# Designing a minibinder for an archaeal PPOX class F420-dependent oxidoreductase

The starting design is a 63-residue minibinder with three helices, and modelling gives it no reliable position on its target, an archaeal PPOX class F420-dependent oxidoreductase. The structures here are computed, not measured, so every effect on binding is a prediction.

Target sequence: MTEKSATLSHFDGEKVISLETYRRNGEPVRTPVWFLKENGLLYVHTDDSTGKVKRIRRNPKVRIAPSHFRGKPKADYIDGRAELETDPETVKKYQERIYERYGLQGTFAKFSQRFSRSKAKDIIIIIRP

Starting binder sequence: MPTLKEIAKETLREAAKEYPNNAEKLAERPFRVVERLEKATGYPAEELKLDFLEAIEEVEAEQ

Predicted structure:
Amino acid sequence: MTEKSATLSHFDGEKVISLETYRRNGEPVRTPVWFLKENGLLYVHTDDSTGKVKRIRRNPKVRIAPSHFRGKPKADYIDGRAELETDPETVKKYQERIYERYGLQGTFAKFSQRFSRSKAKDIIIIIRP
Amino acid sequence: MPTLKEIAKETLREAAKEYPNNAEKLAERPFRVVERLEKATGYPAEELKLDFLEAIEEVEAEQ
Repeated sequence: MTEKSATLSHFDGEKVISLETYRRNGEPVRTPVWFLKENGLLYVHTDDSTGKVKRIRRNPKVRIAPSHFRGKPKADYIDGRAELETDPETVKKYQERIYERYGLQGTFAKFSQRFSRSKAKDIIIIIRP
Repeated sequence: MPTLKEIAKETLREAAKEYPNNAEKLAERPFRVVERLEKATGYPAEELKLDFLEAIEEVEAEQ
């Protein structure tokens, strides 16, 4: 079994991951995020105003670990590479699927976003472990 | 004094009694509480929303 295949099984049954991205000076920043696992990839919904998106644009190297809701990791981090998906139709598709995955939490988040005054664009982070 | 998460849990439990099968109404109630608390106290809405998301998970786990 490859290391990639074994580490993907660590995310089965998990609701939250800690996404580690890097500042310009190399300092890690760890944020808990919701995710969808599909076809060996992880999909994370966010927007283009967040620090994690700015950091990924500069440096697509990331690390991920399964996590508690508030960000305490449950396991060791694994390496990955992030891409940003910005096509509105594709972003909406994955955003909706992520919200549906999280039940009432997702419905609450969808309400919160619907009434947000933010003009930031929705973005999907695609993570290749 | 009740914490914000305790307020959120009570809000959800009360809404679930009235709307046990309507996820949209269940989600709307705590959202309106967040709006009122932000207006009344000035506490940041984004932090209130995180407390409410955690409360939702905990209440769902009690079932």

Each candidate is built from the reference, meaning the best design so far, and compared with it. Substitutions are always in the binder, and target residues are identified as such.

## 1. A16L/L26I

The first candidate changes A16 in helix 1 and L26 in helix 2. With the starting pose uncertain, neither can be assigned a partner on the target.

Predicted affinity rises, and A16L/L26I becomes the reference. I26 rests against target L104, while L16 makes no consistent contact with the target. Isoleucine suits a nonpolar partner like L104, and the larger side chain at 16 may help fill the binder's own core, but their contributions cannot be separated here.

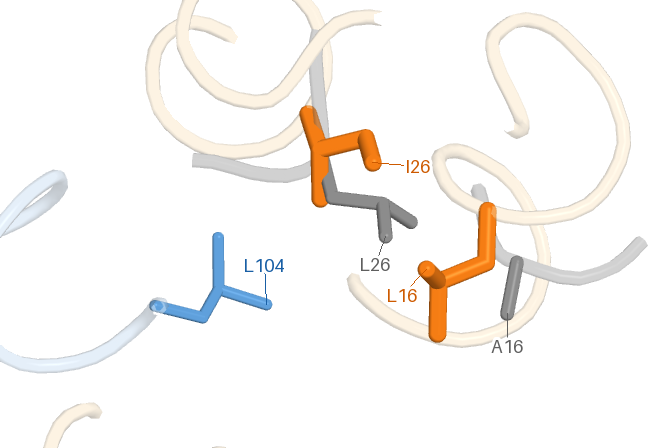
L26I and A16L are shown with target L104, with old side chains in gray, new ones in orange and the target in blue. These views use one predicted model apiece and draw its polar contacts as dashes; a bond that most other predictions lack is treated as absent in the text.

## 2. D51I

D51, in helix 3, forms a salt bridge with R70 in a target loop. This candidate replaces the acid with a branched hydrocarbon.

The result is a large predicted gain, and D51I is carried forward. I51 only grazes R70, but the neighbouring binder residue L50 now lies against that arginine, while E60 loses its close contact with target L104. The benefit may be indirect: aspartate is a poor helix former, and removing it could let helix 3 settle more favorably against the loop. A modelled salt bridge is not always worth keeping.

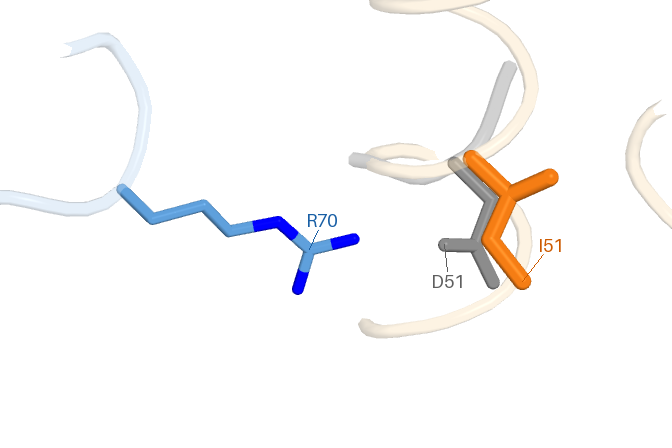
D51I is shown with target R70.

## 3. E57D

Further along helix 3, E57 pairs with K15 in a target loop. Aspartate keeps the charge on a side chain one carbon shorter.

Predicted affinity is essentially unchanged, so the reference keeps E57. D57 still forms the salt bridge, probably because the long, flexible lysine can make up the difference in reach.

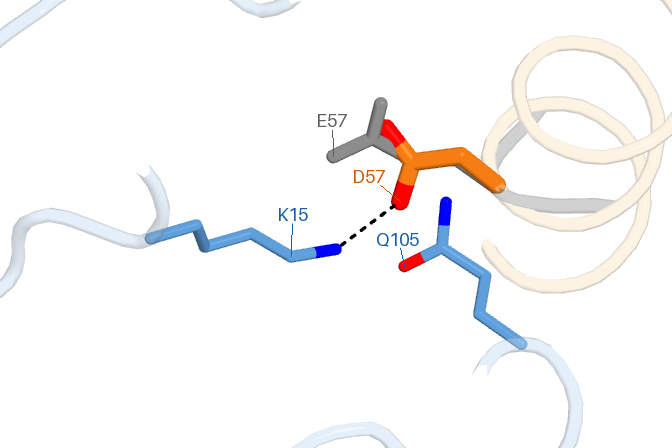
E57D is shown with target K15 and Q105.

## 4. F52M/I56L

Both positions are in helix 3 and face a helical part of the target. F52 leans on target F108, and I56 sits against target L104, Q105 and F108.

The modelled interaction gets weaker, and the pair is dropped. M52 and L56 keep the same partners, and binder E60 even gains contact with target L104, including a hydrogen bond to its backbone. The contacts therefore do not explain the loss. The rigid ring at 52 or the branching of isoleucine at 56 may fit around F108 more closely than its replacement does.

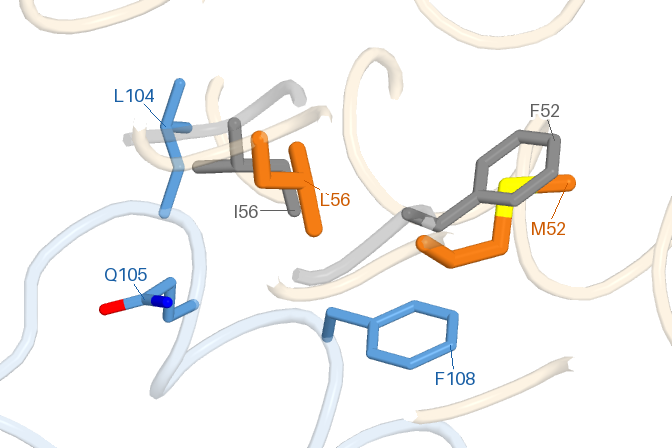
I56L and F52M are shown with target L104, Q105 and F108.

## 5. L12M/E57Q

L12, in helix 1, has no lasting contact with the target. E57 holds the salt bridge to target K15, and glutamine offers a similar shape without the charge.

This candidate is about as good a predicted binder as the reference, which stays in place. Q57 hydrogen-bonds to target Q105 instead, M12 just brushes target L104, and binder E60 meets L104 and hydrogen-bonds to its backbone. The K15 salt bridge appears dispensable in this setting, perhaps because the new interactions compensate.

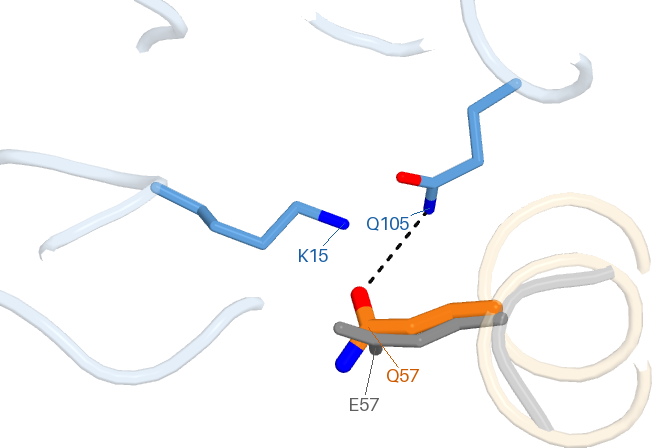
E57Q is shown with target K15 and Q105.

## 6. E24R/L50Y

E24, in helix 2, lies against target F111, and L50, in helix 3, covers target F69 and R70. The substitutions reverse one charge and add a large ring.

Predicted affinity falls sharply, and neither is kept. R24 still touches F111 but brings a positive charge near target R114, while Y50 retains the partners of leucine. Repulsion between the arginines is a plausible cause, as is a poor fit of tyrosine against the loop.

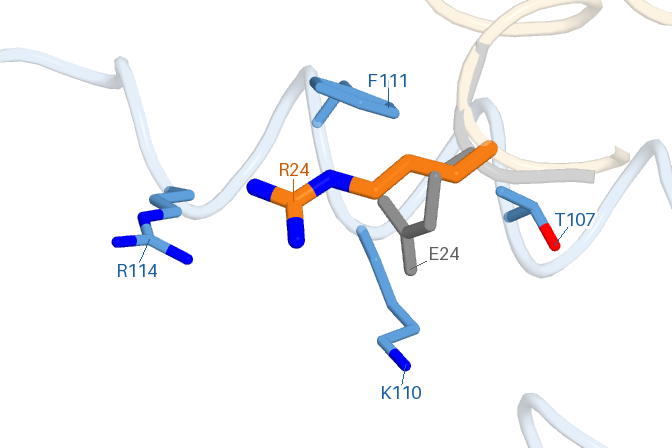
E24R is shown with target T107, K110, F111 and R114.

## 7. I26L/E38S

I26, which touches target L104, returns to the starting leucine. E38, also in helix 2 but without a regular partner on the target, becomes serine.

This is a poorer predicted binder, so I26 and E38 remain. L26 still reaches L104 and S38 stays clear of the target, leaving no explanation in the contacts. A preference for isoleucine at 26 would agree with candidate 1, but serine could equally be weakening helix 2.

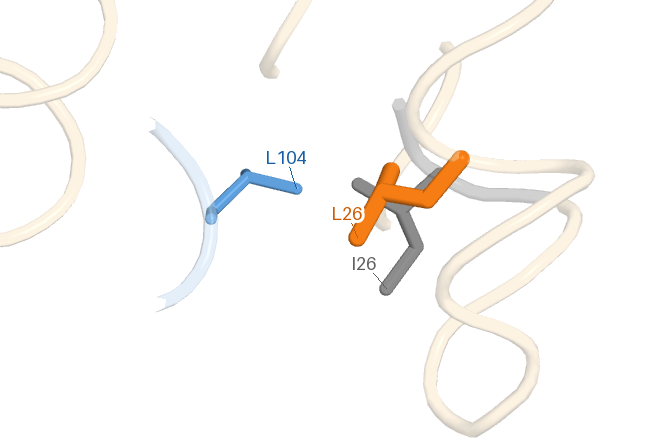
I26L is shown with target L104.

## 8. I51L/E60D

These helix 3 residues sit at the fringe of the interface, with I51 skimming target R70 and E60 skimming target L104. Both substitutions preserve the side chain's chemical class.

Together they give a large predicted loss, and the reference stands. L51 and D60 make the same faint contacts as before, so the size of the effect is unexplained. Aspartate might destabilize the end of the helix, or the shape of residue 51 might matter to the binder's own packing.

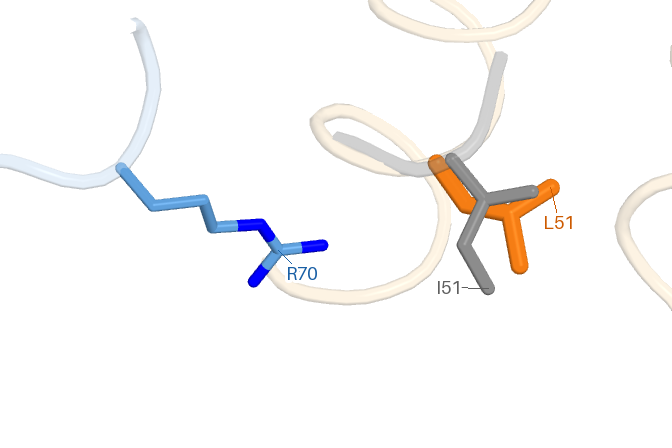
I51L is shown with target R70.

## 9. P30A

P30 lies within helix 2, directly against target F108. Here it alone is changed, to alanine.

The modelled interaction gets much stronger, and the new reference carries P30A along with the three earlier substitutions. A30 still touches F108, so the gain probably comes from the backbone. Proline lacks the amide hydrogen needed for a helical hydrogen bond and tends to bend a helix. Alanine favors a regular helix while keeping a small nonpolar surface beside the target's ring.

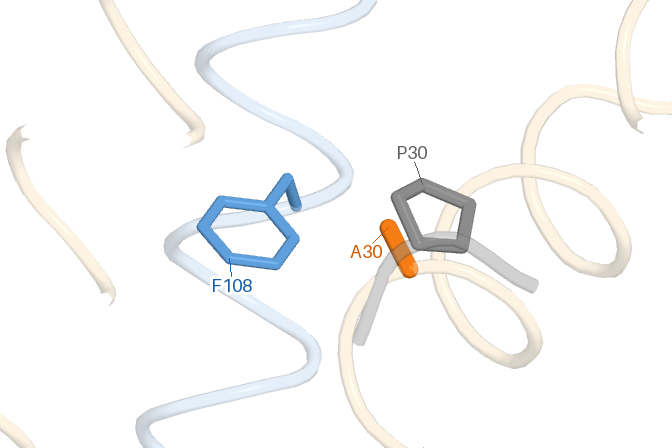
P30A is shown with target F108.

## 10. E47R

E47, early in helix 3, forms a salt bridge with target R70. Arginine reverses its charge.

The substitution is expected to reduce affinity and is not adopted. R47 makes no stable contact with the target, binder L50 comes away from target F69 and R70, and the positive binder residue K5 ends up near R70. The acid at 47 seems to help hold this end of the helix against the loop, so replacing it with a like charge may cost the neighbouring nonpolar contacts too.

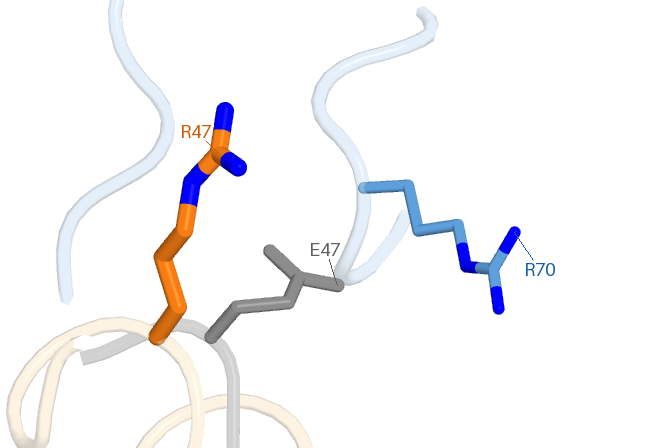
E47R is shown with target R70.

## 11. E57H

This candidate puts a histidine ring in place of E57, the salt-bridge partner of target K15.

Predicted affinity falls, and E57 is retained. H57 makes only glancing contact with target Q105, and binder L50 loses touch with target R70. Aspartate, and glutamine alongside L12M, were tolerated here, and each made a polar interaction with the target. Histidine may do worse because it provides neither the salt bridge nor the hydrogen bond.

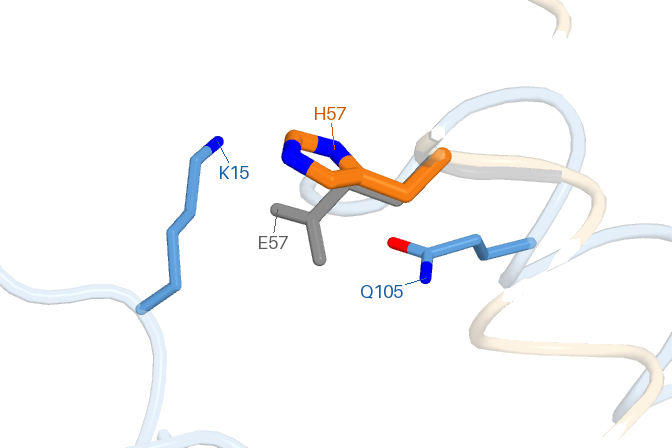
E57H is shown with target K15 and Q105.

## 12. L50V/L53M

L50 covers target F69 and R70. One turn along helix 3, L53 nestles among target W34, F69, Q105 and F108, and its backbone hydrogen-bonds to Q105.

The candidate is a far poorer predicted binder, and both leucines stay. The shorter V50 keeps F69 but no longer reaches R70. M53 preserves the contacts of leucine and extends to target A109. The loss could reflect reduced coverage of the loop, a less snug fit of flexible methionine among the aromatic rings, or both.

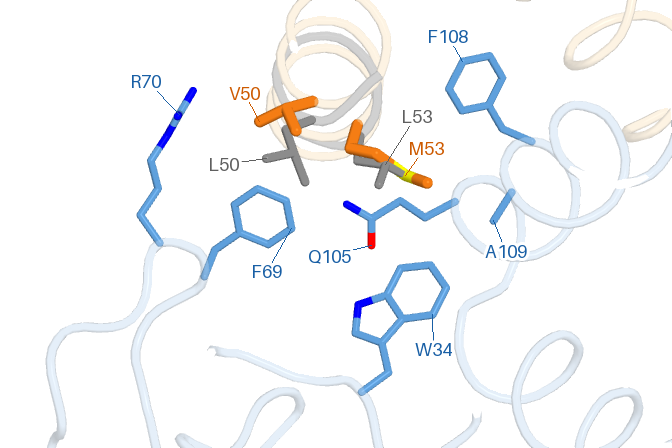
L53M and L50V are shown with target W34, F69, R70, Q105, F108 and A109.

## 13. E47Y/I56Y

Tyrosine replaces both E47, which pairs with target R70, and I56, which lies against target L104, Q105 and F108.

A large predicted loss follows, and the reference is unchanged. The binder can no longer be placed reliably, so neither tyrosine has contacts to interpret. Losing the acid at 47 may hurt, as candidate 10 suggests, and a bulky ring at 56 may not fit against the target helix.

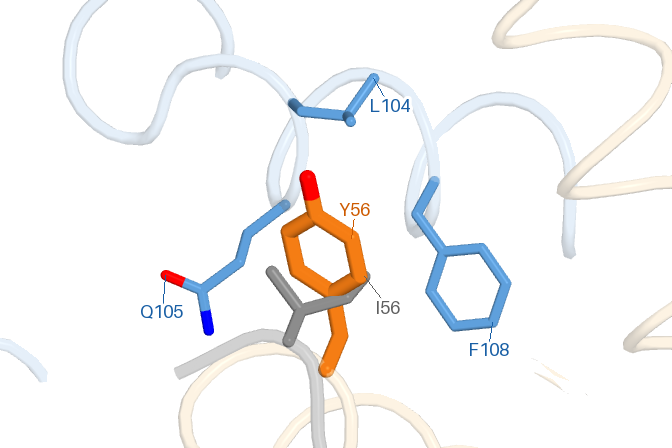
I56Y is shown with target L104, Q105 and F108.

## 14. A27F/A30I

Two alanines in helix 2 are enlarged. A27 sits against target T107 and F108, and A30 against F108.

The modelled interaction gets much weaker, so the alanines are kept. F27 reaches target L104 and F111 as well, while I30 stays on F108 and binder F31 joins it there. However, binder I26 loses target L104, V34 loses F108 and K49 loses S112. The added bulk probably wedges the helices apart, gaining local contacts at the expense of the overall fit.

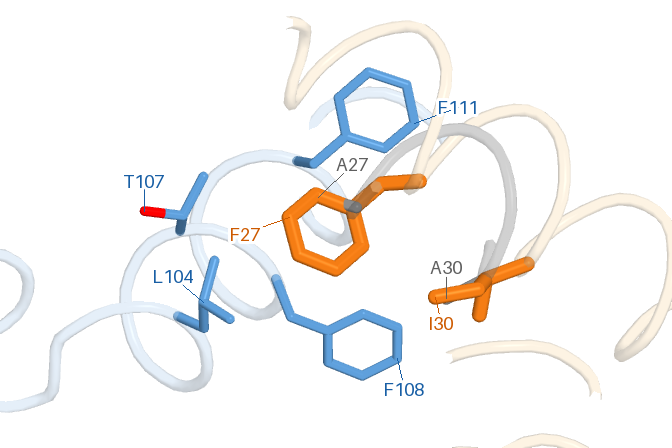
A27F and A30I are shown with target L104, T107, F108 and F111.

## 15. E24M/A30N

In the current reference, E24 only lightly touches target T107 and F111, while A30 meets target F108. The first becomes nonpolar and the second polar.

This pair is expected to reduce affinity greatly and is set aside. M24 lies against F111 and N30 against F108, but binder V34 and K49 both lose contact with F108. Asparagine is larger than alanine and less suited to a helix, which could disturb this closely fitted spot. Removing the acid near target R114 may also contribute.

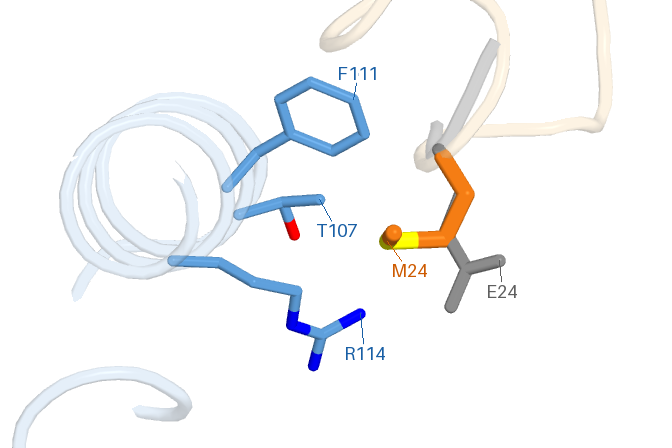
E24M is shown with target T107, F111 and R114.

## 16. F31Y

F31, in helix 2, rests against target F111, S112 and F115. Tyrosine adds a hydroxyl to its ring.

There is no appreciable predicted gain or loss, and the reference keeps F31. Y31 has the same partners, which suggests that the ring does the work and that the hydroxyl is accommodated without adding much.

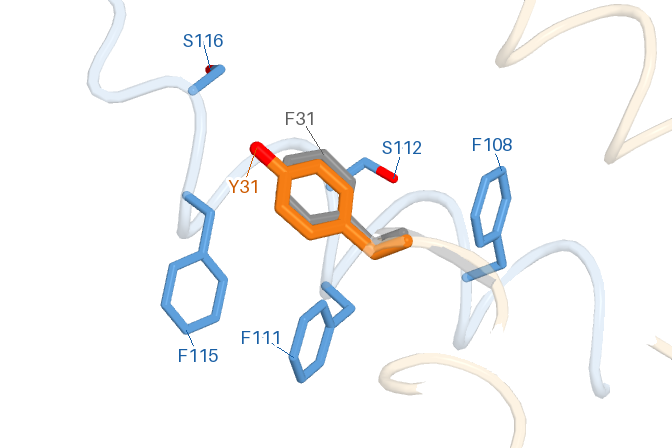
F31Y is shown with target F108, F111, S112, F115 and S116.

## 17. A27V/E54V

A27 sits against target T107 and F108. E54, in helix 3, lies along target F69 and R70 and forms a salt bridge with the arginine. Both become valine.

Predicted affinity falls steeply, and neither substitution is carried forward. V27 adds contacts with target L104 and F111, and binder K49 gains a hydrogen bond to target S112. Yet V54 keeps only F69, binder L50 loses R70, and binder V34 leaves target F108. Crowding at 27 would echo candidate 14, while the missing acid may loosen the hold on the loop.

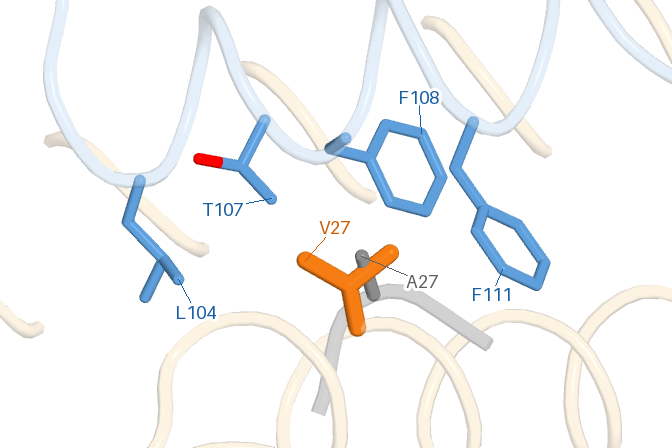
A27V is shown with target L104, T107, F108 and F111.

## The best design

The best design is candidate 9, which carries A16L/L26I/P30A/D51I. It is a far better predicted binder than the start and has a confidently modelled interface.

Final binder sequence: MPTLKEIAKETLREALKEYPNNAEKIAERAFRVVERLEKATGYPAEELKLIFLEAIEEVEAEQ

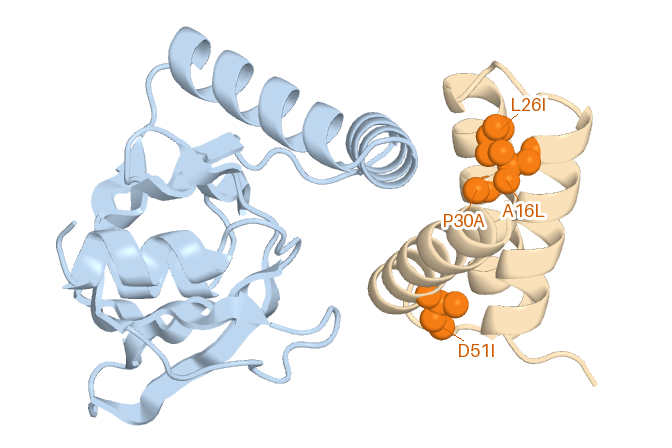
The whole final complex is shown with the target in pale blue, the binder in pale orange and the side chains that differ from the start as orange spheres.

## What the target wants from a binder

The predictions favor two helices fitted closely around target F108 and the nonpolar surface beside it. On binder helix 2, they favor small residues at 27 and 30, with alanine clearly preferred to proline at 30. I26 meets target L104, V34 meets F108, and E28 meets F111. Either phenylalanine or tyrosine at 31 covers target F111, S112 and F115.

On helix 3, the predictions favor keeping L50, F52, L53 and I56 as the nonpolar face, with L53 among target W34, F69 and F108. K49 and E60 add contacts at its edges. The acids at 47 and 54 complement target R70, with the clearer evidence at 47, whereas position 51 does much better with isoleucine than aspartate. Position 57 accepts either acid, and apparently glutamine, but does worse with histidine.

The models argue against a positive charge near target R70, and possibly near R114. They also discourage extra bulk at 27, 30, 50 and 56, and even mild reshaping of the nonpolar face, although those changes were all made in pairs and cannot be blamed individually. Overall, the predictions favor regular helices and a close fit over simply adding contacts.